Substitutions in an antibody Fv against an SCP2 domain

The starting design was an antibody Fv set against a largely helical face of an SCP2 domain-containing protein from an Actinomycetes bacterium. Every structure and binding effect described here came from prediction rather than measurement.

Target sequence (possibly one domain of the protein): MPAYLSPAWFTEADALLRSSETMSAQSQGVQLVLEQRVGESDSATVWHVRFADGVVSMAAGPADSADVVFVSDTATAEGIRDGSLSAQAAFIAGDLRVEGSINALLEHAEMFAALTDVLGPLR

Starting design: VH: EVQLLESGGGLVQPGGSLRLSCAASGFTYDILAMAWVRQAPGKGLEWVSRIYIVNGETHYADSVKGRFTISRDNSKNTLYLQMNSLRAEDTAVYYCAGERGKLQVIGGSLSDLGFAHWGQGTLVTVSS VL: DIQMTQSPSSLSASVGDRVTITCRASQSVKSFLAWYQQKPGKAPKLLIYKASTLQTGVPSRFSGSGSGTEFSLTISGLQPDDFATYYCQQYRGDVYTFGQGTKVEIK

The two are predicted to dock like this:
Amino acid sequence: MPAYLSPAWFTEADALLRSSETMSAQSQGVQLVLEQRVGESDSATVWHVRFADGVVSMAAGPADSADVVFVSDTATAEGIRDGSLSAQAAFIAGDLRVEGSINALLEHAEMFAALTDVLGPLR
Amino acid sequence: EVQLLESGGGLVQPGGSLRLSCAASGFTYDILAMAWVRQAPGKGLEWVSRIYIVNGETHYADSVKGRFTISRDNSKNTLYLQMNSLRAEDTAVYYCAGERGKLQVIGGSLSDLGFAHWGQGTLVTVSS
Amino acid sequence: DIQMTQSPSSLSASVGDRVTITCRASQSVKSFLAWYQQKPGKAPKLLIYKASTLQTGVPSRFSGSGSGTEFSLTISGLQPDDFATYYCQQYRGDVYTFGQGTKVEIK
Repeated sequence: MPAYLSPAWFTEADALLRSSETMSAQSQGVQLVLEQRVGESDSATVWHVRFADGVVSMAAGPADSADVVFVSDTATAEGIRDGSLSAQAAFIAGDLRVEGSINALLEHAEMFAALTDVLGPLR
Repeated sequence: EVQLLESGGGLVQPGGSLRLSCAASGFTYDILAMAWVRQAPGKGLEWVSRIYIVNGETHYADSVKGRFTISRDNSKNTLYLQMNSLRAEDTAVYYCAGERGKLQVIGGSLSDLGFAHWGQGTLVTVSS
Repeated sequence: DIQMTQSPSSLSASVGDRVTITCRASQSVKSFLAWYQQKPGKAPKLLIYKASTLQTGVPSRFSGSGSGTEFSLTISGLQPDDFATYYCQQYRGDVYTFGQGTKVEIK
């Protein structure tokens, strides 16, 4: 398995998303960009997922424009990823911030759950 | 357990202003948003405004847009509703309500679980 | 704005009856639909969210169904504590709306 957030990791994640029948089905009629930022602003790792009417892809770097941005430090992101920290608790504490449209997350909750499941093999 | 207590209601003339407060205690990890819902005497429920806890994003019913402002003081766990240019049709009991939510993972599923927490309301009367 | 229309506006029923209240949306709200119970002089109480999910602590005689534009709340085996006014509420998107309410009275 490639190291989390390495170039190889992004390549495999993008391939998983592009080839997923579930992602294709869940993203029909959807135009949405989700960006994630992990770490301090100067050294943050940034990437984004694009949902484009049945095609879902991932790329390193910021998007030109994002509908939703998740922001956290490295410790928070690692804790949520490995299950040692609740994402809900991090939200409440302000350690995981959400910028942009909360309604975009609510409207497409099933699609975002599927995203997490499809990427599960990469850890 | 979340407990909500409204205050600041009273009698006010048309065109006047009033600020409602809602003190929140017993915070849990499941609060997505705070809201104001009103009920005119003998009438049904009307949603007024909402503020998301995580990012401060606000939304308003058309009937109050431009006249009412929802805000929150995180340090005091207090929700406010600033009501300006009050009209007779704004007469109602105003409830503070907490909207539950659940975030499963980063970049993932956020579910809205409805208004599970309610205060007992504060009466606003707008009358000449 | 999405308009929510409840039916009936009121009904009379006896303890033990099965009661069904309906709620129609002017456009699809998917499953973003909640039901509340309110007694005179009291705040509303959440019964059902996500169209059919029972809130913790609510008796299993309450059930919700539907999606899109048509929804129902059913009370199976009506109890004295259930005489109240019931509201549906859509929560899809930026603006929420309630139905006008259905008053359930003892016959």

Binder residues are marked HC (heavy chain) or LC (light chain), and unmarked residues are the target's. Numbering is sequential along each chain, not an antibody scheme.

CDR-H3 lay across hydrophobic side chains including Phe70, Ile80, Phe91 and Leu105. CDR-H1 and CDR-H2 covered Ile92, Ile102 and Leu106, while LC Lys30 and LC Arg92 formed salt bridges with Glu107. Each trial was made on, and compared with, the best design so far, called the parent.

1. HC I106S replaced a CDR-H3 isoleucine that packed against Ile80. Computed binding went down, and the starting design remained the parent. The serine only grazed Gln36, Leu115 and Thr116, and HC Leu103 and HC Ser109 lost hydrogen bonds. A small polar side chain probably left this hydrophobic spot underfilled.

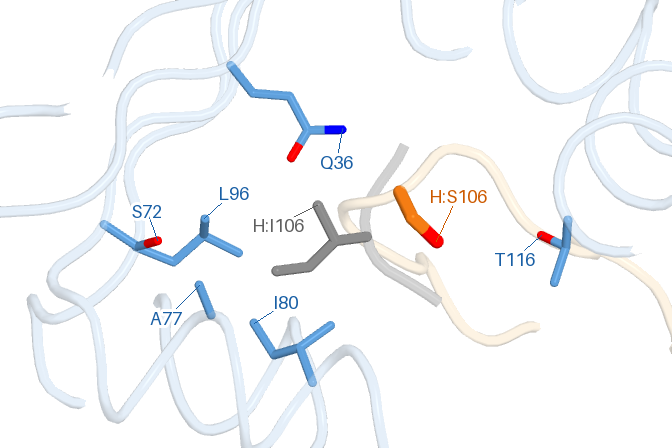
HC I106S near Gln36, Ile80 and Thr116, with the old side chain in gray, the new one in orange and target residues in blue. Only one of the repeated predictions is pictured each time, with dashes for its possible hydrogen bonds; the description keeps to bonds found in a majority of the models.

2. HC G101F changed a CDR-H3 glycine whose backbone hydrogen-bonded to Gln88. Computed binding went up, making this the new parent. The phenylalanine kept that bond and packed against Gln88, Phe91 and Ile92. Its ring likely buried helix surface that glycine could not cover, outweighing contacts that CDR-H2 lost around Ile102.

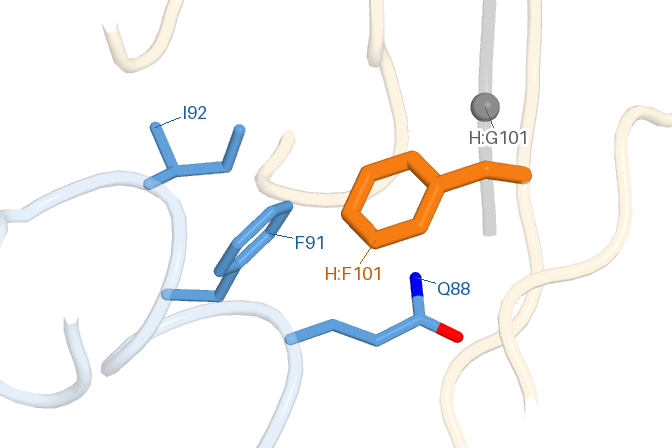
HC G101F beside Gln88, Phe91 and Ile92.

3. HC D30N and HC S109M came together. The CDR-H1 aspartate had skimmed Gln88, while the CDR-H3 serine had hydrogen-bonded to the Ala109 backbone and packed on Phe112 and Ala113. The pair raised computed binding and was carried forward. HC Asn30 remained marginal, HC Met109 lay against Ala109, Phe112 and Ala113, and the backbones of HC Val105 and HC Ile106 gained hydrogen bonds to Gln36. Methionine plausibly suited this nonpolar patch, but neither substitution was tested alone.

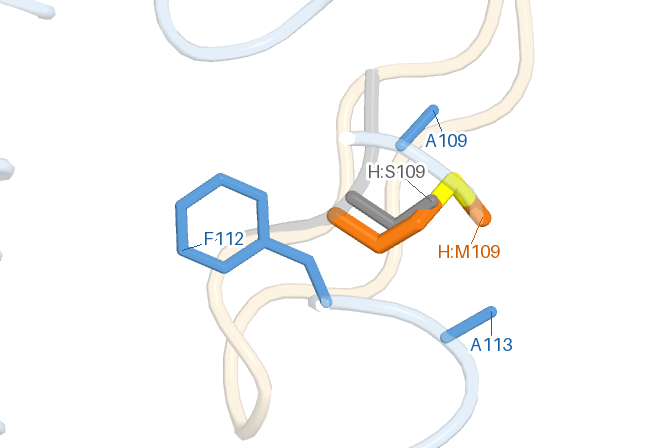
HC S109M with Ala109, Phe112 and Ala113.

4. HC L32F, HC G107F and LC D94N altered a leucine resting on Leu106, a glycine whose backbone bonded to Thr116, and an aspartate at the fringe of Asn103. Computed binding fell sharply, so the parent stood. HC Phe32 met Phe91 instead, HC Phe107 reached Leu115 and Leu119 without the backbone bond, and LC Asn94 packed on Asn103. CDR-H2 lost its packing on Ile92. The rings may have disturbed the fit, though no single cause was isolated.

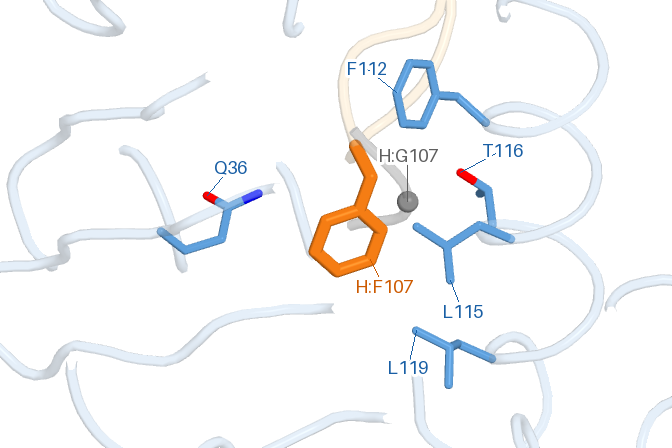
HC G107F near Leu115, Thr116 and Leu119.

5. HC I106L exchanged the isoleucine, now bonded to Gln36 through its backbone, for its isomer. Up went computed binding, and this design became the parent. The leucine preserved the bond and added packing on Thr116 and Leu119. Branching farther from the backbone probably let it reach that helix while staying hydrophobic.

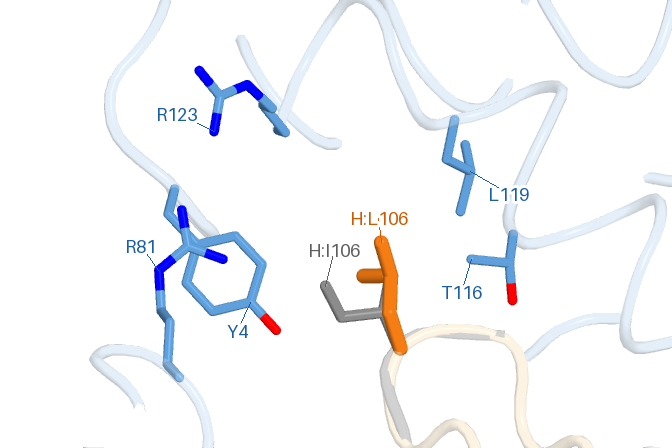
HC I106L near Tyr4, Thr116 and Leu119.

6. HC Y29S removed a CDR-H1 ring that lay on Gln88 and Ala89. Computed binding dropped steeply, and the substitution was set aside. The serine scarcely reached Ile92, and HC Ile53 and HC Val54 lost their hold on that residue. In this parent, the tyrosine may have steadied the neighbouring loop.

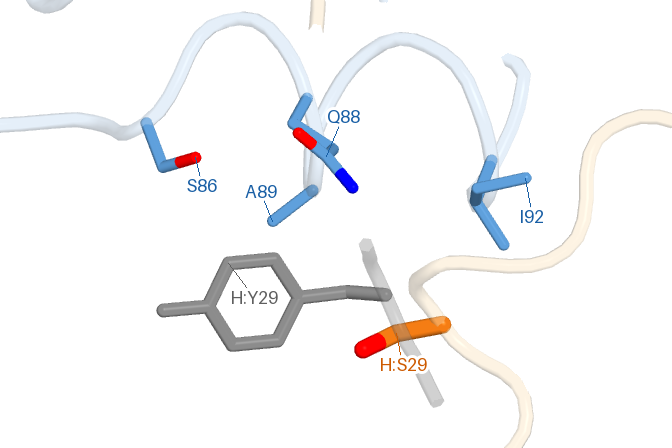
HC Y29S with Gln88, Ala89 and Ile92.

7. HC D112S changed a CDR-H3 aspartate in glancing contact with Leu106. The result was a large fall in computed binding, and the parent was kept. The serine was just as peripheral, but CDR-H2 gave up Ile92 while HC Arg50 and HC Tyr52 gained hydrogen bonds to Asn103. The effect was probably indirect, since the local contact hardly changed.

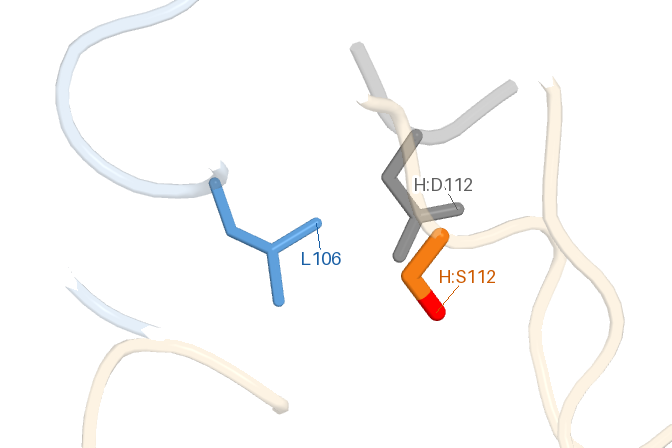
HC D112S beside Leu106.

8. HC K102S shortened a CDR-H3 lysine that brushed Gln88. Computed binding went far down, leaving the parent in place. The serine brushed Gln88 too, yet HC Asn30 lost a hydrogen bond it had in the parent to that residue, and CDR-H2 lost Ile92. The lysine's own contacts did not explain the loss.

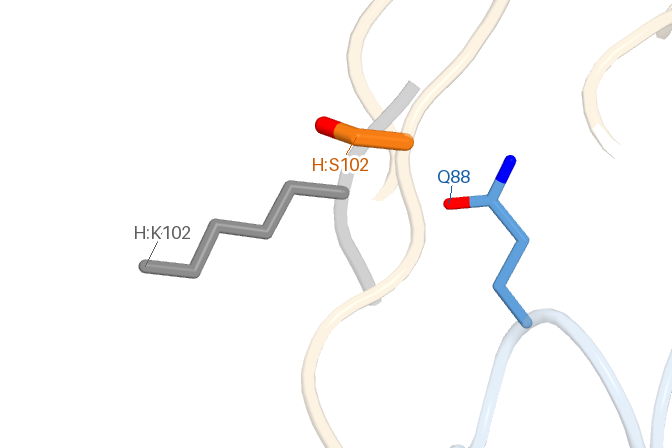
HC K102S beside Gln88.

9. HC Y52F took the hydroxyl off a CDR-H2 tyrosine packed against Ile102 and Leu106. This lowered computed binding greatly and was not kept. The phenylalanine retained both contacts and added Asn103, but the pose shifted, with losses at Gln88, Ala89 and Ile92. That repositioning likely cost more than the local packing gained.

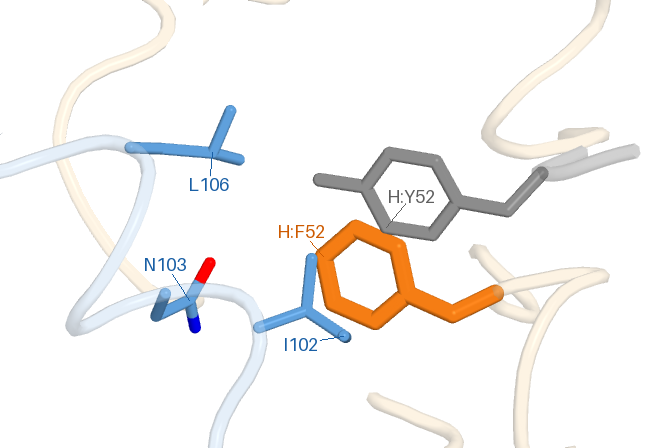
HC Y52F with Ile102, Asn103 and Leu106.

10. HC F101I, HC L103F and LC R92N were combined. The phenylalanine had covered Gln88, Phe91 and Ile92, the leucine had packed on Phe70, Ala87 and Phe91, and the arginine had paired with Glu107. Computed binding plunged, and all were discarded. The complex could not be placed reliably, so new contacts were unknown. Reshaping two hydrophobic anchors while removing a salt bridge may have been too much at once.

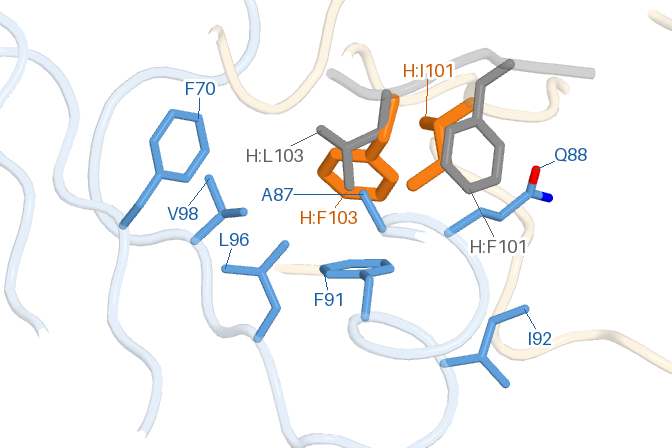
HC L103F and HC F101I near Phe70, Ala87, Phe91 and Ile92.

11. HC L110M replaced a CDR-H3 leucine seated against Phe91, Leu105 and Leu106. The parent stayed, as computed binding went down by a wide margin. The methionine packed only on Ala109. Leucine's branched tip probably fitted this hydrophobic cluster in a way that a linear chain did not.

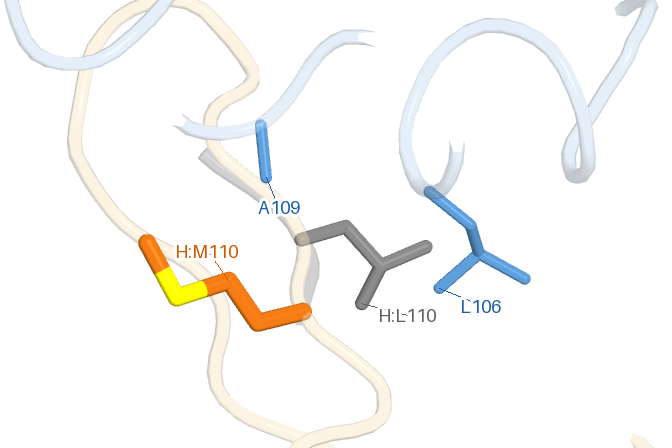
HC L110M near Leu106 and Ala109, with the old binder overlaid on the new pose.

12. HC I31L altered a CDR-H1 isoleucine at the edge of Ile92. Computed binding fell heavily, and the isoleucine was retained. The leucine made no consistent target contact, and nearby binder residues lost Gln88, Ala89 and Ile92. Isoleucine may have helped shape the loop.

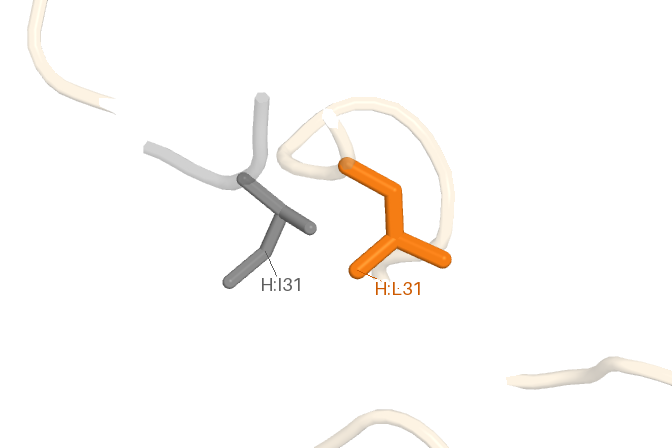
HC I31L, with no target residue near enough to draw.

13. HC Y29T, HC L110V and LC K30R changed the tyrosine on Gln88 and Ala89, the leucine on Phe91, Leu105 and Leu106, and the lysine bonded to Glu107. Together they sent computed binding far down and were dropped. In a shifted pose, HC Thr29 packed on Ile92, LC Arg30 bridged both Glu107 and Glu110, and HC Val110 only grazed Leu106 and Ala109. Valine may have been too short, although its share of the loss was not isolated.

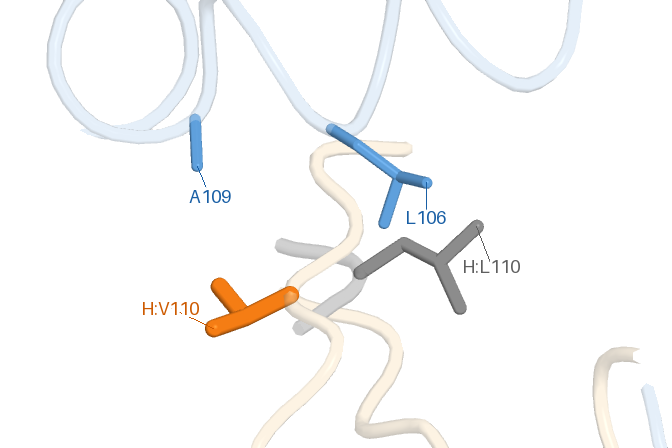
HC L110V near Leu106 and Ala109, with the old binder superimposed on the new pose.

14. HC L32F, HC G107A and LC D94E revisited the leucine on Leu106, the glycine bonded to Thr116 and the aspartate near Asn103. A steep decline in computed binding left the parent unchanged. No dependable pose emerged. HC L32F and loss of the glycine were both shared with trial 4, so either could have been responsible.

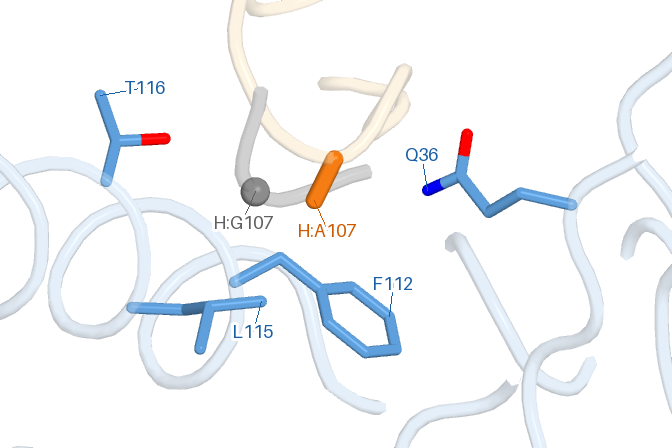
HC G107A near Gln36, Phe112, Leu115 and Thr116.

15. HC Y29S and HC K102S paired substitutions at the tyrosine on Gln88 and Ala89 and the lysine skimming Gln88. Computed binding went down markedly, and neither was kept. The pose moved: HC Ser29 packed on Ile92, HC Ser102 stayed marginal, and CDR-H2 lost Ile92. Apparently neither compensated for the other.

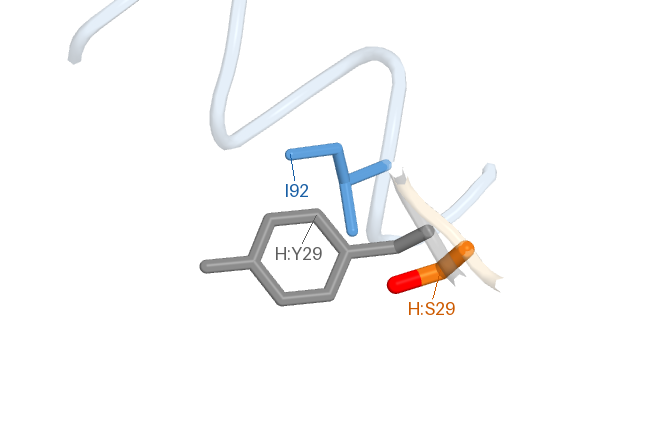
HC Y29S beside Ile92, with the old binder laid over the new pose.

16. HC Y29S, HC Y52L and HC D112S replaced the tyrosine on Gln88 and Ala89, the tyrosine on Ile102 and Leu106, and the aspartate near Leu106. Computed binding rose, giving a new parent. HC Ser29 packed on Ala89, while HC Leu52 and HC Ser112 made only faint contact. HC Glu57 gained a hydrogen bond to Asn103 and LC Ser31 one to Glu110, though bonds to Gln88 were lost. Each serine had lowered computed binding alone, so the substitutions evidently depended on one another. The smaller leucine perhaps let the loops resettle, but it was never tried separately.

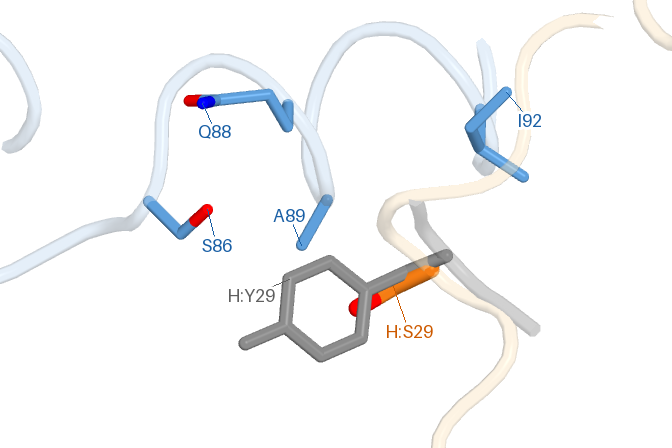
HC Y29S near Gln88, Ala89 and Ile92.

17. HC G108V added a side chain to a CDR-H3 glycine lying lightly against Leu34, Gln36, Phe70, Leu105 and Phe112. Computed binding went down sharply, and the glycine stayed. The valine packed on Phe112, but HC Leu103 lost Phe70 and HC Gln104 lost its hydrogen bond to Thr116. The extra bulk probably displaced the loop in this confined space.

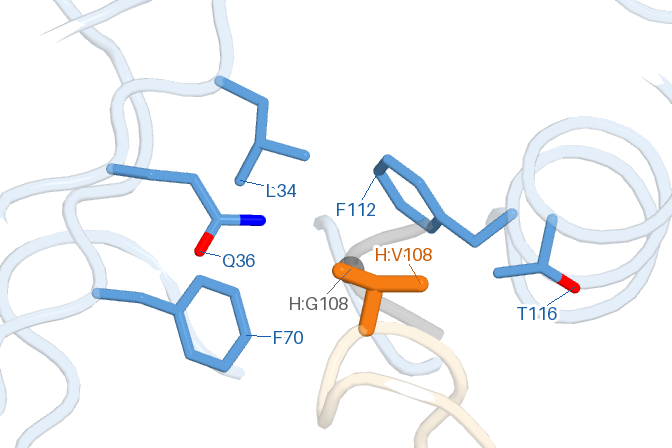
HC G108V among Leu34, Gln36, Phe70 and Phe112.

The best design was that of trial 16, carrying HC Y29S, D30N, Y52L, G101F, I106L, S109M and D112S. Its computed binding was far above that of the start, and its interface was predicted with confidence.

Final design: VH: EVQLLESGGGLVQPGGSLRLSCAASGFTSNILAMAWVRQAPGKGLEWVSRILIVNGETHYADSVKGRFTISRDNSKNTLYLQMNSLRAEDTAVYYCAGERFKLQVLGGMLSSLGFAHWGQGTLVTVSS VL: DIQMTQSPSSLSASVGDRVTITCRASQSVKSFLAWYQQKPGKAPKLLIYKASTLQTGVPSRFSGSGSGTEFSLTISGLQPDDFATYYCQQYRGDVYTFGQGTKVEIK

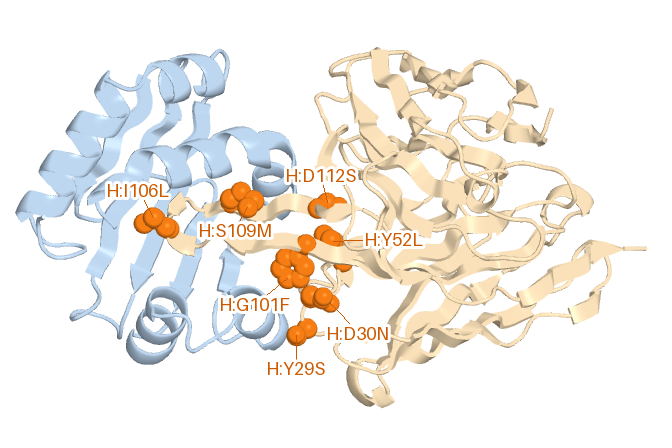
The final complex, with the target pale blue, the binder pale orange and side chains differing from the start as orange spheres.

The predictions favored a hydrophobic CDR-H3 of closely fitted shape. HC Phe101 covered Phe91 and Ile92, HC Leu103 met Phe70 and Ala87, HC Leu106 reached Trp9 and Leu119, HC Met109 lay on Phe112 and Ala113, and HC Leu110 sat against Leu105 and Leu106. The loop's backbone bonded to Gln36 and Thr116. Around this core, the favored designs kept aliphatic HC Ile53 and HC Val54 on Ile92, positive LC Lys30 and LC Arg92 at Glu107, and polar partners for Asn103 and Glu110.

The predictions argued against bulk in place of HC Gly108 and, less certainly, HC Gly107, against serine at HC 106, and against methionine at HC 110. Lightly contacting residues such as HC Ile31 and HC Lys102 were not free to change, and serines at HC 29 and HC 112 were favored only together and alongside HC Leu52.